# Side-chain swaps in a minibinder for a DUF1836 protein

The binder covers a surface of helices and loops on a DUF1836 domain-containing protein from Limosilactobacillus, where leucine, proline and tyrosine side chains lie among charged and polar ones. The binder itself is a 76-residue minibinder that presents mostly strands to this patch. Every structure and binding outcome described here is computed, not measured.

Target sequence: MGIIRRQIRNATQELIMPRYDDLPRLGLYLEQVTRYLNQTFDGLAPLRISTGTVSSYVKRGLVGHSHQRRYDREQLAALIFVAACRRVATFDELRFLLQVQARNHDLAAAYDYFCARLEEDYQYVFGLRPDLAPIGTDDSDEKAALDKLLWMVSCQLYWQSYLDQARQNHNS

Starting binder: NNASEIEEVLPQYHPSRYRERPSFSVWIAIRTRSGEEVVLHARARRRGDVIEAEVEDVPHENLRILIGVRLTLPIR

This is the structural model for those sequences.
């Protein structure tokens, strides 16, 4: 393994995604939502998000408006998904995916699958695990597409990490 | 007194991971004596079977007196 890949692996912390039951039931105000998102992806600079961007997503109808200025678990889960995927999918693509999910009966299971798949992809792509574990037994078109989307997320983050490390090494 | 009741404690970086971190975020749902339900953000570290947390951020100006309050919390 070359020096850059070893440097990336040695600098990478394991990704831990909060599951649906971990999300605050009372809901969070906008600035708390932004903090929650940035704490979830701490150490992943490309995924850092501003309160202005979160506010824009709400105003553009990606998630519903707050209730008494609070965003509930369903809205937070949607925003976590968006924050993870926004570098590899357009706003309209993300809105469509969220609309399709809203027609399904089990948001908590869908969200938890997303968390688990992203964790496995990330740890594997960044060299923290030697193998990619299969998750779930569903063979739907929706799962197949989501698996590829989440794979692209991890690969895009790795590519960015590779470039950043290569630039640092070149300038030292 | 205006003692608050803790309703929910939700670590963001789950402390059951066997790779310890020096600190992590925890989100604490409380109910004030006036009946207001809010979530606080705290910085915590794991001490055995409990979390030692210090409140860092609150959603409202009237709650800023809670910043710096230290809590010993069970792990969910």
């Amino acid at each position: 393994m070359g020096i850059i890949r070893r440097q990336i692996r040695n600098a990478t912390q394991e990704l831990i995604m909060p599951r649906y039951d971990d999300l605050p039931r009372l809901g969070l105000y906008l600035e708390q939502v932004t903090r929650y998102l940035n704490q979830t992806f701490d150490g992943l600079a490309p995924l850092r998000i501003s309160t202005g961007t979160v506010s824009s997503y709400v105003k553009r109808g990606l998630v519903g408006h707050s209730h008494q200025r609070r965003y509930d678990r369903e809205q937070l889960a949607a925003l976590i998904f968006v924050a993870a995927c926004r570098r590899v999918a357009t706003f309209d693509e993300l809105r469509f995916l969220l609309q399709v999910q809203a027609r399904n009966h089990d948001l908590a299971a869908a969200y938890d699958y997303f968390c688990a798949r992203l964790e496995e992809d990330y740890q594997y792509v960044f060299g923290l695990r030697p193998d990619l574990a299969p998750i779930g037994t569903d063979d739907s078109d929706e799962k197949a597409a989501l698996d590829k989307l989440l794979w692209m997320v991890s690969c895009q983050l790795y590519w960015q990490s590779y470039l950043d490390q290569a630039r640092q090494n070149h300038n030292s | 007194n205006n003692a608050s009741e803790i309703e929910e404690v939700l670590p963001q970086y789950h402390p059951s991971r066997y790779r310890e971190r020096p600190s992590f975020s925890v989100w604490i749902a409380i109910r004030t004596r006036s009946g207001e339900e809010v979530v606080l953000h705290a910085r915590a570290r794991r001490r055995g079977d409990v979390i030692e947390a210090e409140v860092e951020d609150v959603p409202h100006e009237n709650l800023r007196i809670l910043i710096g309050v230290r809590l010993t919390l069970p792990i969910r």

Each variant is compared with the reference, the best design up to that point, beginning with the starting binder. All swaps are in the binder.

1. What does R17G do in the binder's first helix? Prediction: the swap is tolerated, ranking about level with the reference, which stays. Arginine rests against target I16, whereas glycine hardly reaches it. The pose shifts and binder W27 gains a hydrogen bond to target Q39, so the lost packing may be either minor or compensated.

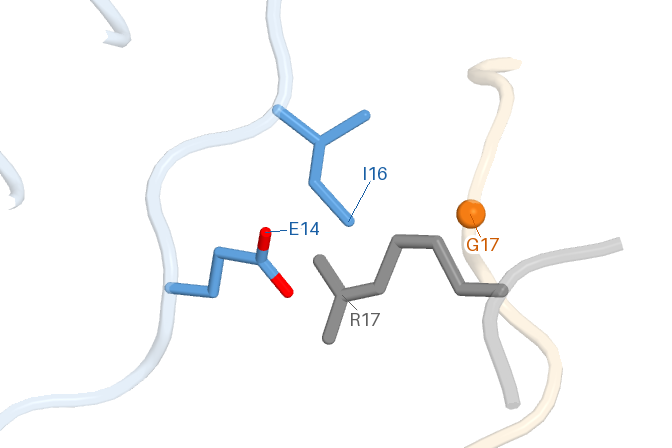
R17G near target E14 and I16, with the old side chain in gray, the new one in orange and target residues in blue. Throughout, dashed lines are the polar contacts of just the one model drawn; the text goes by what most predictions agree on, which may be fewer bonds.

2. How does V38D fare in the third strand? Prediction: the ranking is essentially unchanged, and the swap is not kept. Valine only grazes target L26 and R70, while aspartate forms a salt bridge with R70 in a shifted pose. Exposed charge pairs compete with water, which may explain why this one brings no clear benefit.

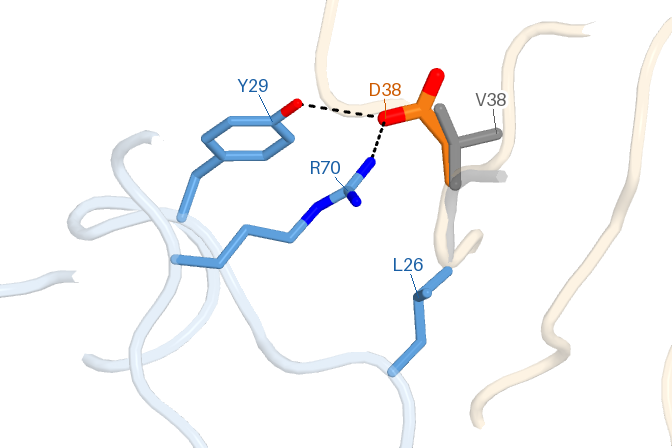
V38D beside target L26, Y29 and R70.

3. What if R21P, in a loop, is combined with W27N, in the second strand? Prediction: the pair is severely damaging and is dropped. In the reference, binder R21 hydrogen-bonds to target Q13 and the backbone of E14, and binder W27 lies against target L28, Q32, R35 and Y36. The variant cannot be placed reliably on the target, so its contacts are unknown. Losing the large ring is a plausible cause, but neither swap can be blamed separately.

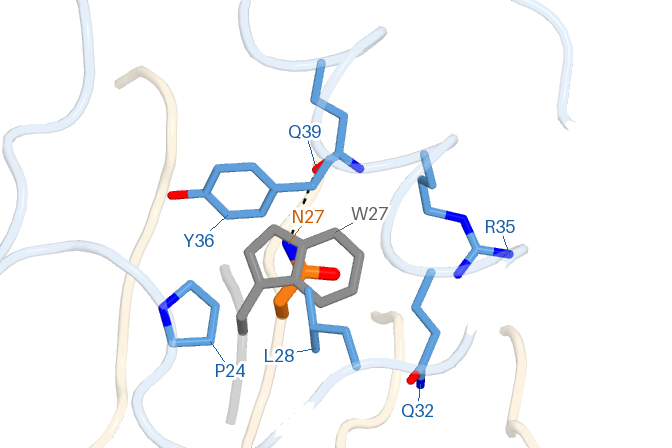
W27N with target P24, L28, Q32, R35, Y36 and Q39.

4. What follows from D57P in the fourth strand? Prediction: this variant ranks lower, so aspartate stays. D57 both packs against target R35 and pairs with its charge. With proline, the pose moves and the link to R35 becomes a backbone hydrogen bond, probably a poor substitute for the salt bridge.

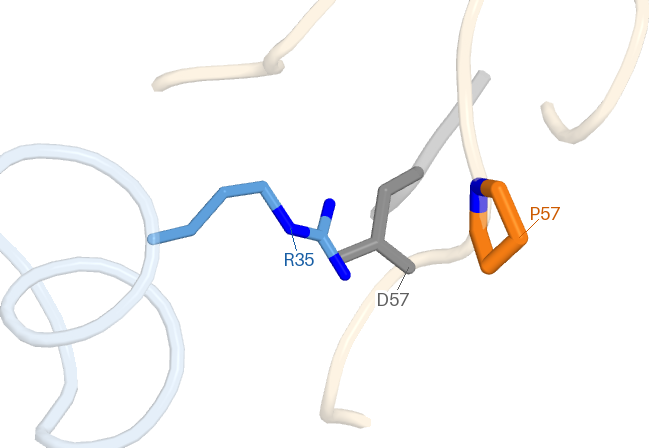
D57P next to target R35.

5. How do R17K in the first helix and H41R in the third strand work together? Prediction: they are tolerated, without displacing the reference. Lysine keeps the contact with target I16 and forms a salt bridge to E119, but sits near the like charge of target R19. At binder position 41, histidine's packing against target R35 gives way to a glancing contact with Q39. Gains and losses may cancel.

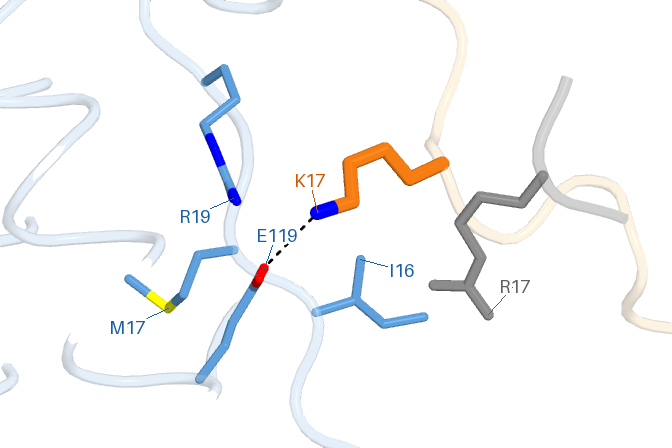
R17K with target I16, M17, R19 and E119, the old binder overlaid on the new pose.

6. What is the effect of the loop swap P59E? Prediction: it greatly impairs binding and is set aside. Proline leans on target Y29, and glutamate touches both Y29 and Q32 as the binder shifts. These contacts do not explain the drop; proline's rigid ring may be holding the loop in shape.

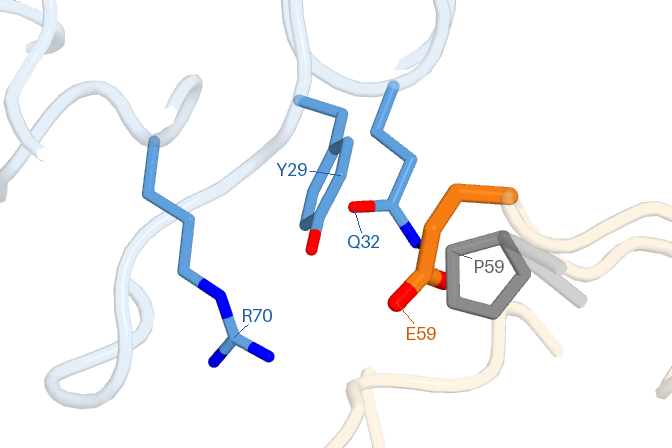
P59E among target Y29, Q32 and R70.

7. And P59Y at the same position? Prediction: tyrosine also ranks far lower, and proline remains. The new ring meets target E31 and Q32 instead of Y29. In the altered pose, binder H60 loses its packing and hydrogen bond with target Y29, and binder D57 stops packing against target R35. Two very different replacements faring so poorly suggests that the loop relies on proline's geometry.

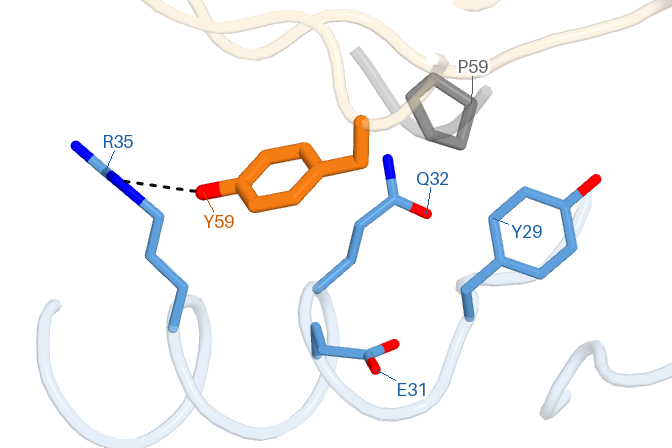
P59Y with target Y29, E31, Q32 and R35.

8. Where does I30N, in the second strand, leave the design? Prediction: far below the reference, so isoleucine is retained. Neither side chain makes a lasting contact with the target, and the interface offers no clear explanation. A polar residue in place of a hydrophobic one may destabilize the binder's own fold.

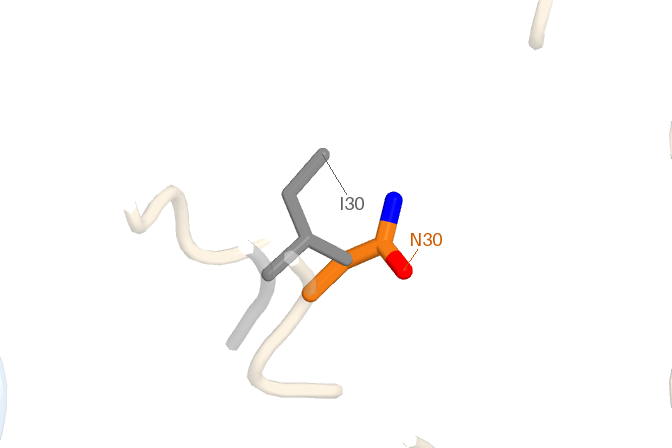
I30N, with no target residue near enough to draw.

9. What happens with W27Y, one aromatic ring for another in the second strand? Prediction: binding is impaired, and the reference stands. Tryptophan spans target L28, Q32, R35 and Y36. In a shifted pose, tyrosine keeps only Y36 of those, adding packing with target P24 and a hydrogen bond to Q39. The smaller ring seems to cover this patch less well.

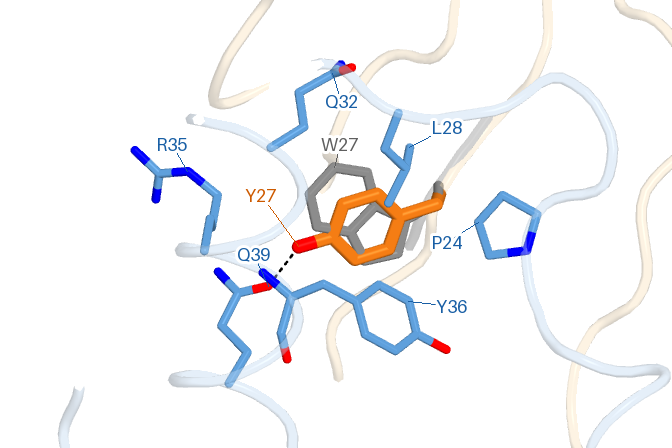
W27Y amid target P24, L28, Q32, R35, Y36 and Q39.

10. What comes of pairing Y13N in the first strand with H14Y in the adjoining loop? Prediction: the combination is advantageous and becomes the reference. Position 13 has no stable target contact before or after, and position 14 gives up a faint one with target I16. The pose adjusts, bringing binder R21 against I16. The benefit may therefore be indirect, and it cannot be assigned to either swap.

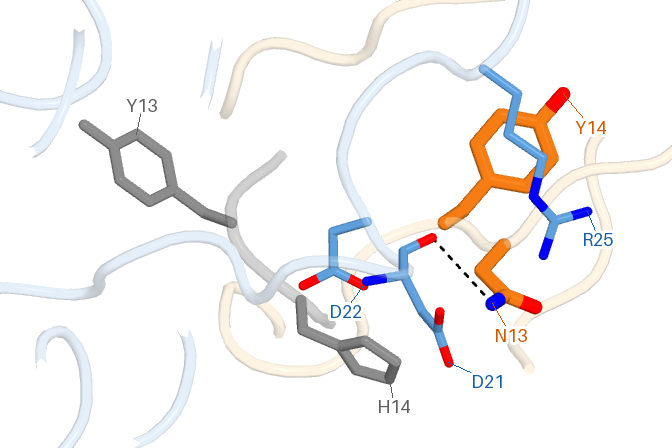
Y13N and H14Y near target D21, D22 and R25, the old binder overlaid on the new pose.

11. Does R76H, at the binder's C-terminus, make a difference? Prediction: very little, and the reference keeps arginine. Neither residue engages the target consistently, which fits a position with little role in the interface.

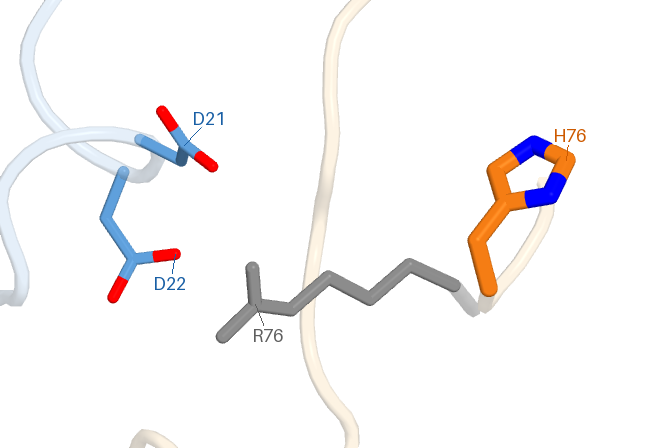
R76H with target D21 and D22.

12. How does N13H compare in the first strand? Prediction: it is tolerated but not carried forward. Histidine hydrogen-bonds to target D22, where asparagine has no steady partner. As with V38D, an extra polar contact need not lift the ranking.

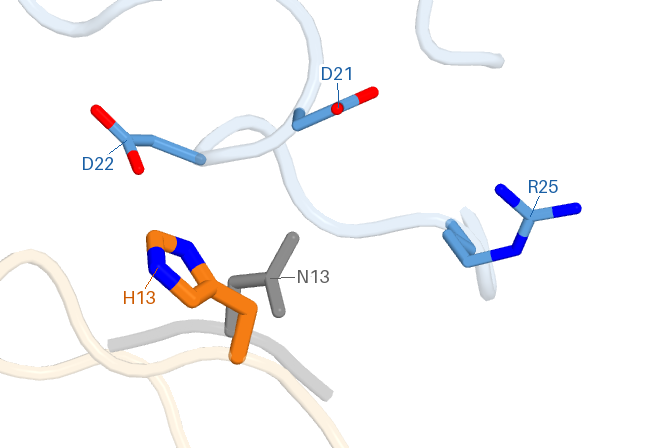
N13H alongside target D21, D22 and R25.

13. What does W27Y do now that the reference carries N13 and Y14? Prediction: it is damaging again, so tryptophan stays. Here both rings hydrogen-bond to target Q39 and touch Y36, but tyrosine trades target L28, Q32 and R35 for P24. New packing between binder A29 and target L26 does not make up the difference. The repeat supports the idea that tryptophan's breadth matters.

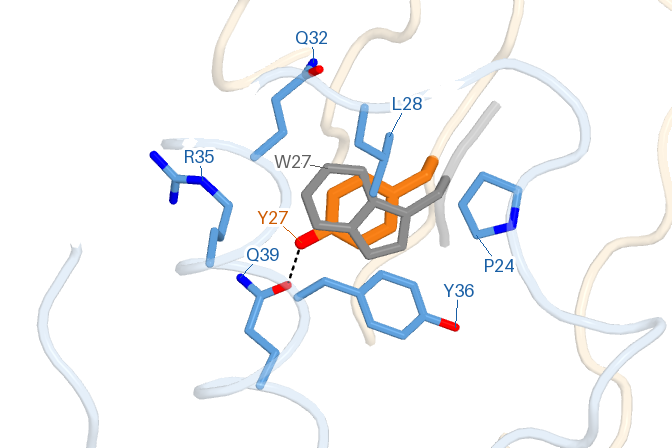
W27Y surrounded by target P24, L28, Q32, R35, Y36 and Q39.

14. What about S25P in the second strand? Prediction: it improves binding, giving a new reference. Serine's hydrogen bond to target Q39 is replaced by proline packing against the same residue. Elsewhere, binder P15 meets target P18, binder R17 switches its salt bridge from target E119 to E14, and binder Y18 loses a hydrogen bond to the backbone of target I16. Proline often disrupts strands, but here it may fix a useful backbone shape.

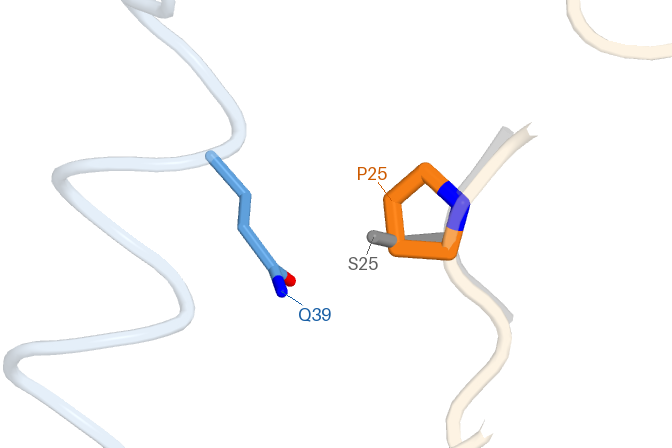
S25P beside target Q39.

15. How does the first strand respond to P11E? Prediction: the variant ranks higher and is adopted. Proline has no persistent target contact, whereas glutamate lies along target R25 and forms a salt bridge with it. That charge match is a likely contributor, though other contacts also change. Binder N13 now touches target P24, binder R17 regains target E119, and binder H41 loses a hydrogen bond to target R35.

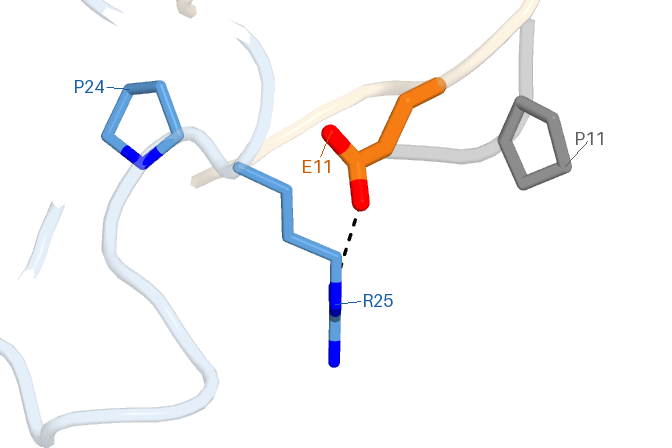
P11E near target P24 and R25.

The best design overall is variant 15, which carries P11E, Y13N, H14Y and S25P. It ranks far above the start, and its interface is predicted with confidence.

Final binder: NNASEIEEVLEQNYPSRYRERPSFPVWIAIRTRSGEEVVLHARARRRGDVIEAEVEDVPHENLRILIGVRLTLPIR

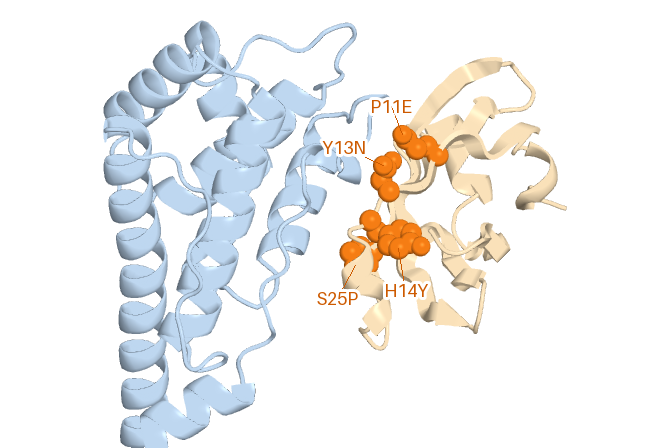
The whole final complex, with the target in pale blue, the binder in pale orange and side chains that differ from the start as orange spheres.

For this target, the predictions favor a broad aromatic side chain at binder position 27, where tryptophan covers target P24, L28, Q32, R35 and Y36 and hydrogen-bonds to Q39. They favor acidic residues at binder positions 11 and 57, facing target R25 and R35, and prolines at 25 and 59, against target Q39 and Y29. Binder N13 and Y14 are favored as a pair. Binder E37, V39 and H60 also cover target L26, L28 and Y29 in the model, though no variant tests them.

The predictions leave some freedom at binder positions 17, 38, 41 and 76. They argue against shrinking binder W27, putting proline in place of D57, replacing P59 or making I30 polar, and against assuming that one more hydrogen bond or salt bridge will make a better design.